The surface this nanobody covers is made mainly of a helix rich in charged side chains and a neighbouring strand near the end of the chain. It belongs to a nucleotidyltransferase domain-containing protein from Lachnospiraceae.

Target sequence: MTAQVSKIVENDFRKRLERVLYLIESYGIRYSEIGVFGSYARNDYVAASDIDLCIITDYRPGLKVSGSLREDAEELNVDIVWITPDSFQNSDSRFMTNIRKDYRRVA

Starting nanobody: QVQLVETGGGLVQAGGSLRLSCVASGGNEIILSIGWFRQAPGKERDFVAGISGVDGTTYYQDSVKGRFTISRDNAKNTVYLQMNSLKPEDTAVYYCKAVVLARGPSSGGGGVWGRGTLVTVSS

Co-folded model of the target and the binder:
């Protein structure tokens, strides 16, 4: 076995990410950036890991759209975090500092 | 970094067809998906269709389902958008976009865009 995970697991995670990105586009969600963080972004995830995904936007959709996206993402084991560009750039919280440390932009 | 070039735009009458091509070259990034977006005058850029870089799964915006088909030719590093039953509201600049996984935080990940190709559908 090379690297951290098998090719089958690696392809499954890429498909989950692709599908959530498609859903974000199909819902018409406006964003500045989308990125991953956490174990997937560090390439130290295991088969049971979630994908941690942040949507950086000033235009967070209403509860109906954001709730539908969350439900769809949960089926794919993708955890979505909504972050404003100002908070992403300027917040000193440990949560935001940890996100920025691992962050890898995907859109 | 991967580069994308669109071709195939032009003027066509309503009900007609066009086939757009997006040729990908260069780079060694992991391509998660390749897709088409469009921007009509005075509007924001909208998703049209996408195709997975992993297994070729296709995705479509509801407004184009049944009329547009996205496909890939790996031998030519080309993604196609076949547009049938075109309507005046399909008039837009069509952009190809590759969604890539960046090699690291500072390597310029995110979307890679082509320069666009104009499609005009006359009534």

All structures and outcomes here are computed predictions of binding, not measurements. Residues are numbered sequentially along each chain, not by an antibody scheme. Substitutions are always in the binder, and each design is compared with the working design, the best so far.

## Design 1: CDR2

Q: What does G53D+V54A do to the starting nanobody?

A: It scores below the start. The pair adds a negative charge and trims a hydrophobic side chain, but neither version docks reliably, so contacts cannot explain the drop.

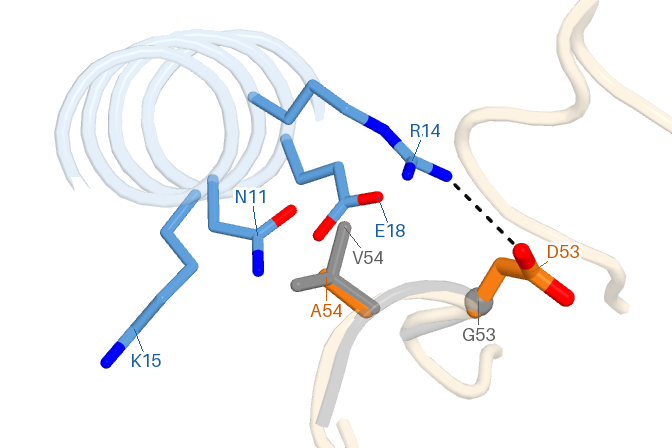
G53D+V54A near target Arg14, Lys15 and Glu18, with old side chains gray, new ones orange and target residues blue. In every panel, a dashed line is a polar contact in that particular model; the text follows the consensus of the predictions, so the two can differ.

## Design 2: CDR2 and CDR3

Q: How does S52K+G109F fare?

A: This pair scores below the start. Both substitutions add bulk, and the binder's placement stays too uncertain to interpret.

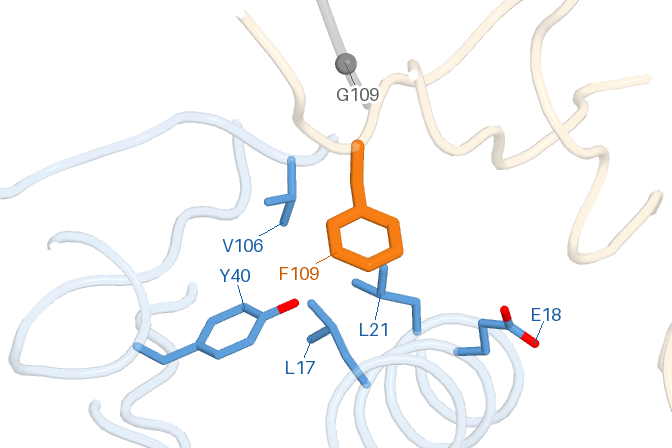
G109F near target Leu17, Leu21 and Val106, with the old binder laid onto the new pose.

## Design 3: CDR1 and CDR2

Q: What comes of L32A+V54I?

A: The result is below the start. Shrinking one hydrophobic side chain and enlarging another still yields no dependable pose.

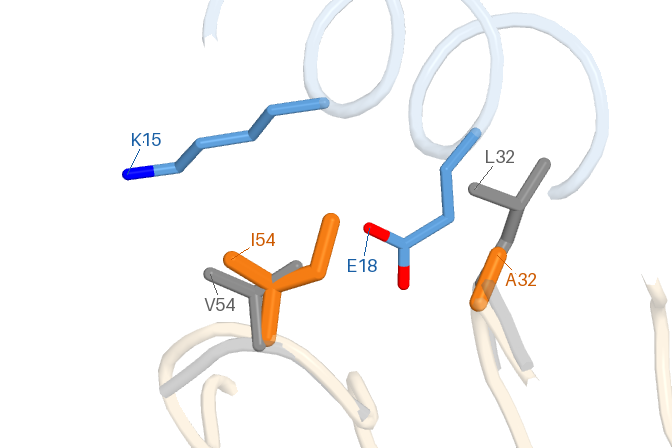
L32A+V54I near target Lys15 and Glu18, with the old binder laid onto the new pose.

## Design 4: CDR1 and CDR3

Q: Where does S33Q+R103E land?

A: It scores above the start and becomes the working design. A credible pose appears, with Gln33 against the target's helix at Glu18 and Glu103 brushing its Arg104. Glutamine reaches farther than serine, and the charge reversal may ease repulsion from that arginine. Either could account for the gain.

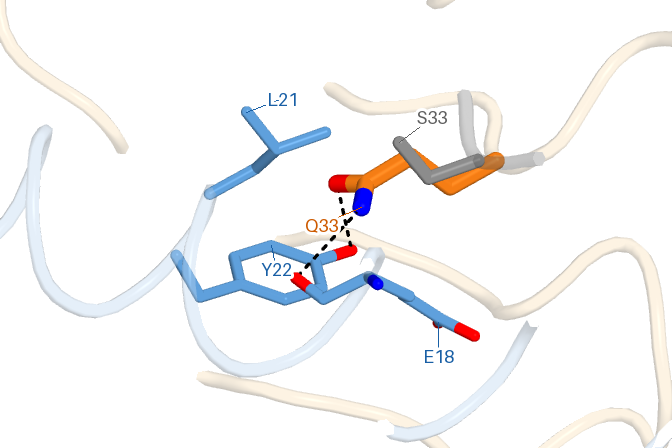
S33Q beside target Glu18, Leu21 and Tyr22.

## Design 5: CDR3

Q: What is the effect of V99N+G104V?

A: The pair scores far above the working design and is carried forward. Val99 only grazed the target's Leu21 and Val106, whereas Asn99 rests on its Ala107. Gly104 lightly touched target Tyr103 and Arg104, but Val104 has no lasting contact.

The backbone hydrogen bond to target Arg105 passes from the binder's Ala102 to Gly110, and binder Leu32 moves from target Arg14 to Val106. The gain may come from resettling the loops along the strand.

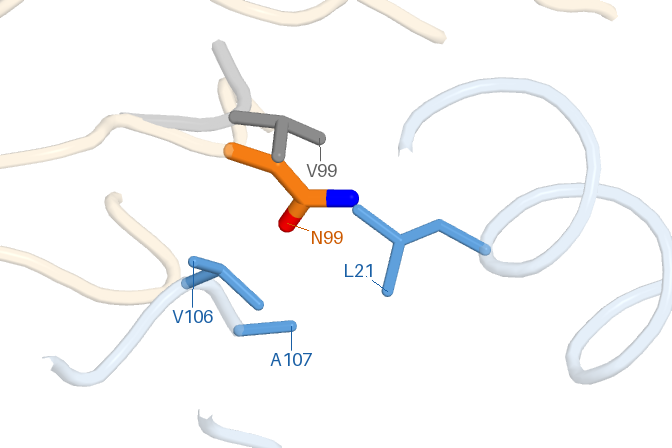
V99N beside target Leu21, Val106 and Ala107.

## Design 6: CDR3

Q: How does L101R+S106F compare?

A: It falls far below the working design. Leu101 lay against the target's Arg104, Ser106 had no stable contact, and the variant no longer docks convincingly. Placing arginine beside arginine may be repulsive, though the phenylalanine could also be responsible.

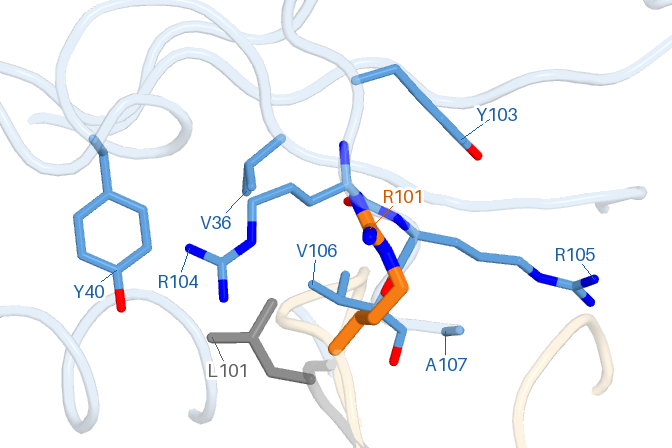
L101R near target Arg104, Arg105 and Val106, with the variant laid onto the earlier pose.

## Design 7: CDR2 and CDR3

Q: What happens with S52H+G110W?

A: The score ends up far below the working design. Ser52 hydrogen-bonded to the target's Glu18, and Gly110 paired with the backbone of its Arg105. With rings at both positions, the pose becomes unreliable, perhaps through crowding.

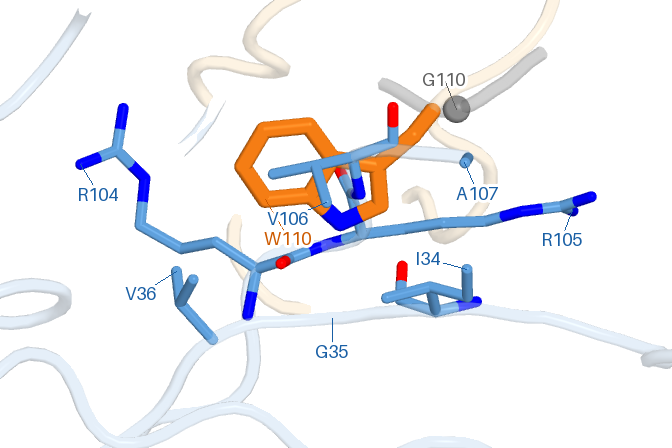
G110W near target Arg105, Val106 and Ala107, with the variant laid onto the earlier pose.

## Design 8: CDR3

Q: What does G111L do on its own?

A: It scores below the working design. Gly111 skimmed the target's Arg105 and Ala107. Leucine presses on Ala107, while binder Asn99 shifts from there to target Leu21 and the Val106 backbone. Binder Lys97 also loses its hydrogen bond to target Tyr31, so the added packing seems not to repay the disturbance.

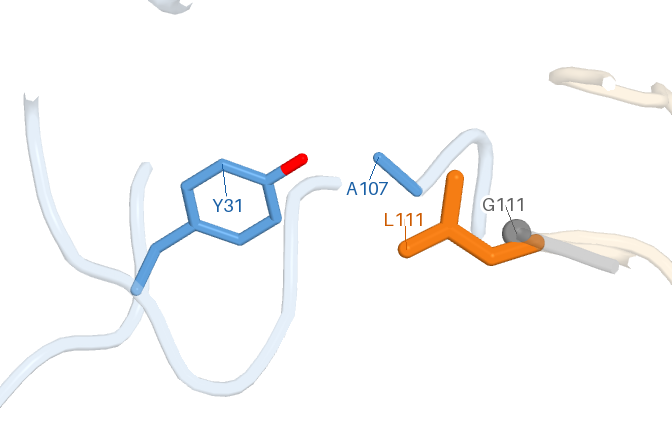
G111L beside target Tyr31 and Ala107.

## Design 9: CDR2

Q: How does I51R+S52H turn out?

A: This one comes in below the working design. Neither residue at position 51 holds a contact. His52 leans on the target's Glu18 without serine's hydrogen bond, and binder Gly110 loses its backbone bond to target Arg105. The lost bonds may explain the drop. Since a pose survives with histidine here, Trp110 may have been the larger problem in design 7.

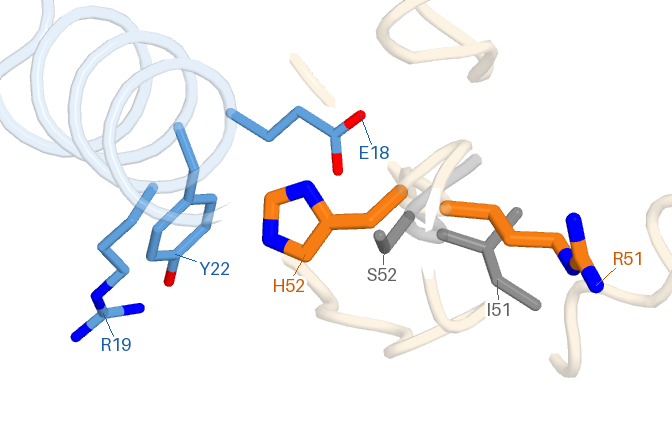
I51R+S52H near target Glu18, Arg19 and Tyr22.

## Design 10: CDR1 and CDR3

Q: What follows from L32F+P105Y?

A: The design scores far below the working one. Phe32 keeps leucine's contacts with the target's Leu17 and Val106 and adds Glu18 and Leu21. However, Tyr105 gives up proline's packing on target Arg104, and binder Asn99 leaves target Ala107. Removing proline may loosen CDR3, or the ring at 32 may crowd the site.

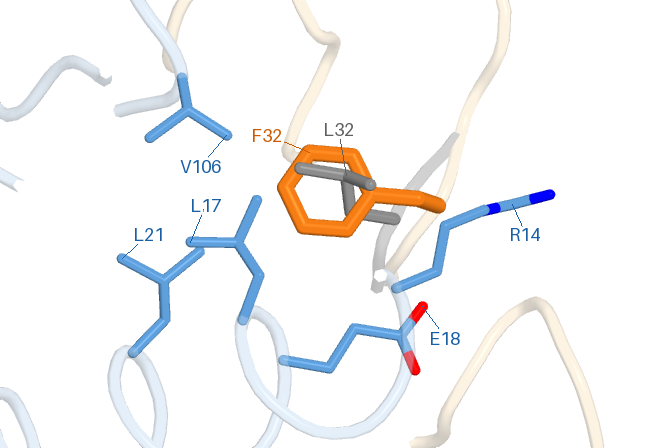
L32F among target Leu17, Glu18, Leu21 and Val106.

## Design 11: CDR2

Q: What does G50V do on its own?

A: It scores above the working design and replaces it. Glycine made no consistent contact, while valine just reaches the target's Tyr22. The gain comes even though binder Asn99 leaves target Ala107 and Gly110 loses its bond to target Arg105. Valine may fill a small gap beside the ring or steady the binder's own strand.

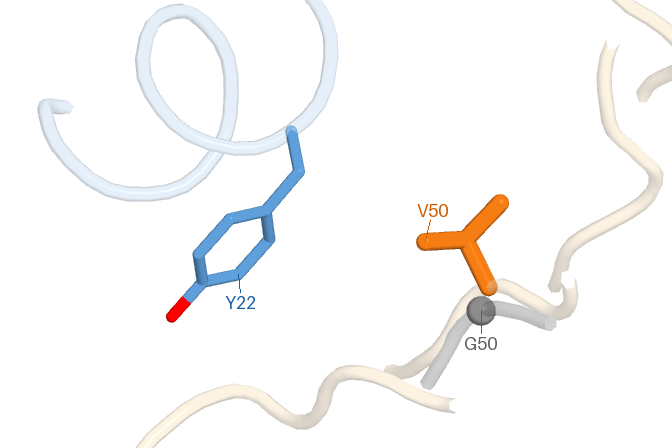
G50V beside target Tyr22.

## Design 12: CDR2 and CDR3

Q: Where does V54P+V100F stand?

A: It stands below the working design. Val54 nestled against the target's Asn11, Arg14 and Lys15, but proline only grazes the first two. Phe100, like valine, merely brushes the target's strand. Binder Gln33 gains packing on target Leu21, yet Ser52 loses its hydrogen bond to target Glu18 and Lys97 its salt bridge to target Glu25. A looser hold on the helix is the likely cost.

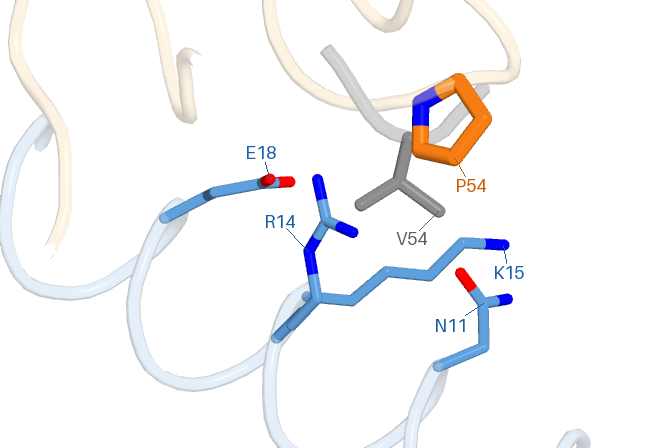
V54P beside target Asn11, Arg14, Lys15 and Glu18.

## Design 13: CDR1

Q: How does I31T+L32P fare?

A: The pair scores above the working design and takes its place. Ile31 hardly reached the target's Arg14, whereas Thr31 hydrogen-bonds to it through the backbone. Pro32 gives up leucine's packing on target Leu17 and Val106. Meanwhile, binder Val50 settles onto target Tyr22, and the Gly53 backbone bonds to target Glu18. Proline restricts backbone motion, so a better-shaped loop may outweigh the lost hydrophobic contact, though neither substitution is tested alone.

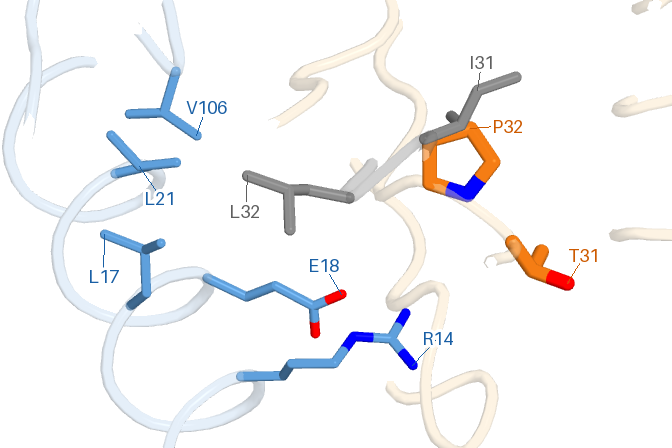
I31T+L32P near target Arg14, Leu17 and Val106.

## Design 14: CDR2 and CDR3

Q: What is the effect of G53E+N99T?

A: It scores far below the working design. Glu53 keeps glycine's backbone bond to the target's Glu18 and adds a salt bridge with its Arg14. Thr99 sits on target Val106, whereas asparagine sat on Leu21. Backbone bonds from binder Thr31 to target Arg14 and from binder Val100 to target Val106 disappear, which plausibly costs more than the salt bridge brings.

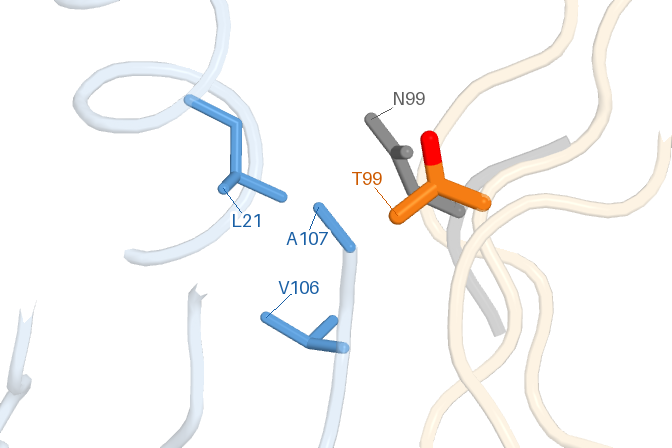
N99T beside target Leu21, Val106 and Ala107.

## Design 15: CDR1 and CDR3

Q: What comes of T31Y+V100H?

A: The score is below that of the working design. Both positions keep their backbone hydrogen bonds, 31 to the target's Arg14 and 100 to its Val106. The larger rings add no contacts, and the interface offers no clear reason for the decline.

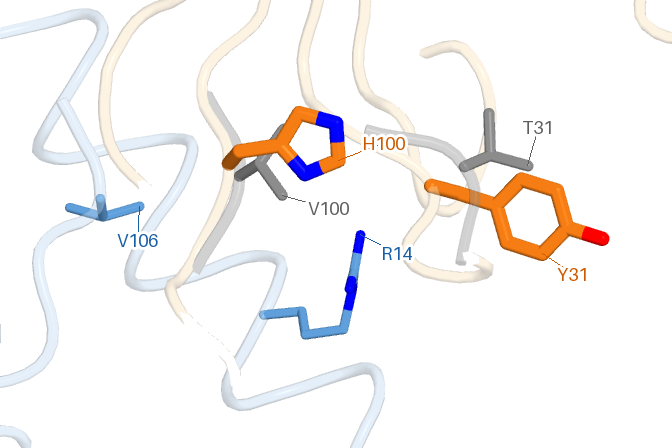
T31Y+V100H beside target Arg14 and Val106.

## Design 16: CDR3

Q: How does G110L+G111N compare?

A: It lands far below the working design. Both glycines lay lightly along the target's strand. Leu110 still only skims it, while Asn111 rests on target Ala107 and hydrogen-bonds to target Tyr31. The pose shifts, breaking the binder's Lys97 bond to that tyrosine, its Phe47 packing on target Glu25 and its Val100 pairing with target Val106. As in design 8, replacing glycine here seems to displace useful contacts.

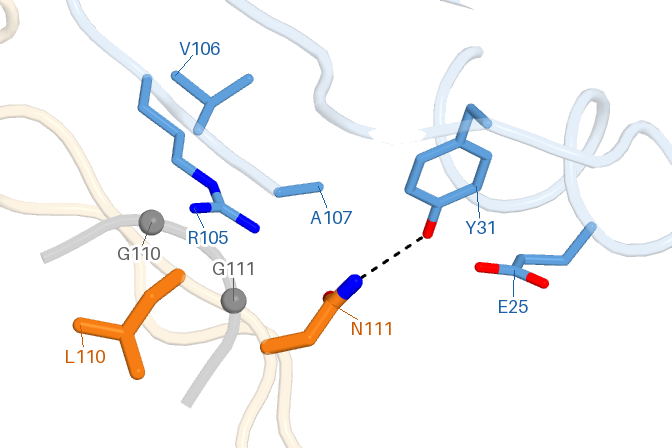
G110L+G111N near target Tyr31, Val106 and Ala107.

## Design 17: CDR2 and CDR3

Q: What happens with S52R+P105G?

A: The pair scores far below the working design. Ser52 bonded to the target's Glu18, and Pro105 grazed its Lys101, Asp102 and Tyr103. The variant has no trustworthy pose. Arginine complements glutamate in charge but may be too long here, and glycine may make CDR3 too flexible.

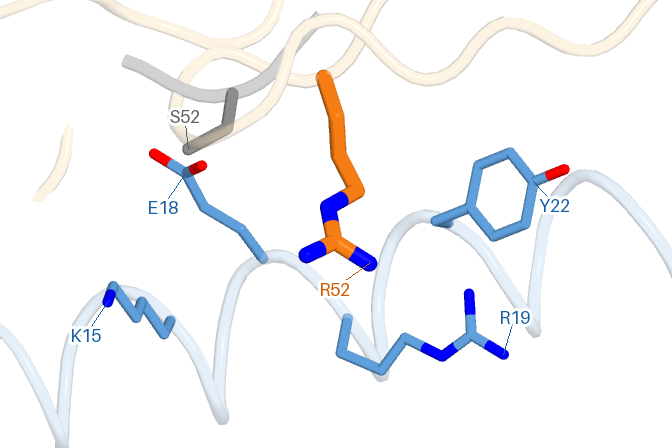
S52R near target Lys15, Glu18 and Tyr22.

## Design 18: CDR2 and CDR3

Q: How does V54T+N99D turn out?

A: It scores far below the working design. Val54 packed on the target's Asn11, Arg14 and Lys15, and Asn99 on its Leu21, but now the docking is uncertain. Both substitutions roughly preserve shape, which points to polarity: a hydroxyl replaces a methyl group, and a charge arrives beside a hydrophobic leucine.

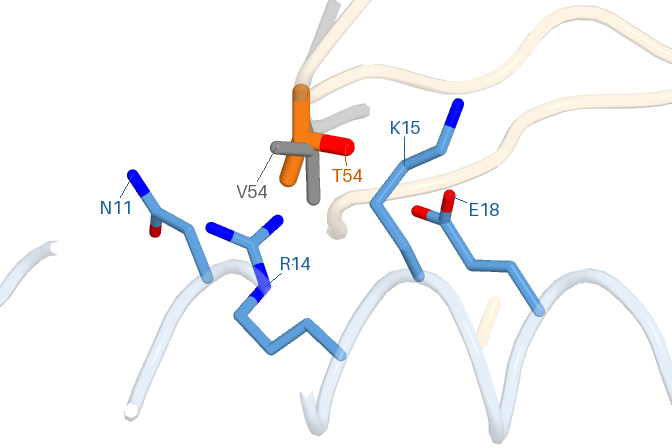
V54T near target Asn11, Arg14 and Lys15, with the variant laid onto the earlier pose.

## What this target wants

Design 13 is the best overall. It carries I31T+L32P+S33Q+G50V+V99N+R103E+G104V, scores far above the start and has a confidently predicted interface.

Final sequence: QVQLVETGGGLVQAGGSLRLSCVASGGNEITPQIGWFRQAPGKERDFVAVISGVDGTTYYQDSVKGRFTISRDNAKNTVYLQMNSLKPEDTAVYYCKANVLAEVPSSGGGGVWGRGTLVTVSS

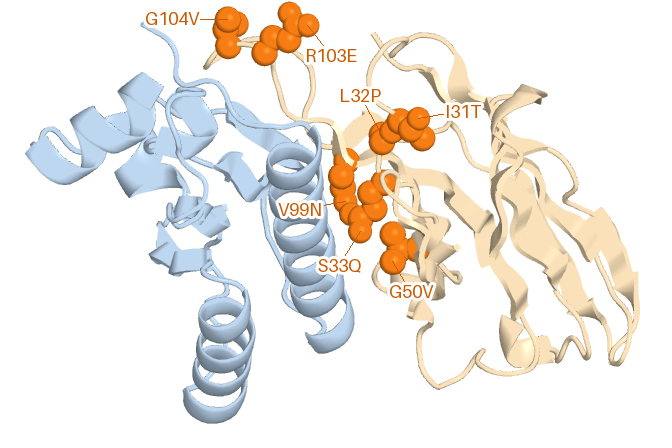
The final complex, with the target pale blue, the binder pale orange and side chains that differ from the start as orange spheres.

Along the target's helix, the predictions favor compact side chains and hydrogen bonds. Binder Gln33, Ser52 and the Gly53 backbone surround target Glu18, and the Thr31 backbone meets target Arg14. Small hydrophobic residues suit binder positions 50 and 54, against target Tyr22 and the Asn11, Arg14 and Lys15 patch. Neutral Asn99 covers target Leu21.

Aromatic and charged residues extend the modelled interface. Binder Phe47 and Tyr59 flank target Tyr22, and binder Glu44, Asp55 and Lys97 form salt bridges with target Arg30, Lys15 and Glu25, respectively.

At the target's strand, the predictions favor backbone pairing: binder Val100 with target Val106, and Ala102 with target Arg105, while Leu101 supplies hydrophobic packing between them.

They disfavor bulk at binder position 52, added charge at 99 or 101, and replacing Val54, Pro105, Gly110 or Gly111. Of these warnings, only the one for position 111 rests on a lone substitution. A new contact is best judged by what it displaces.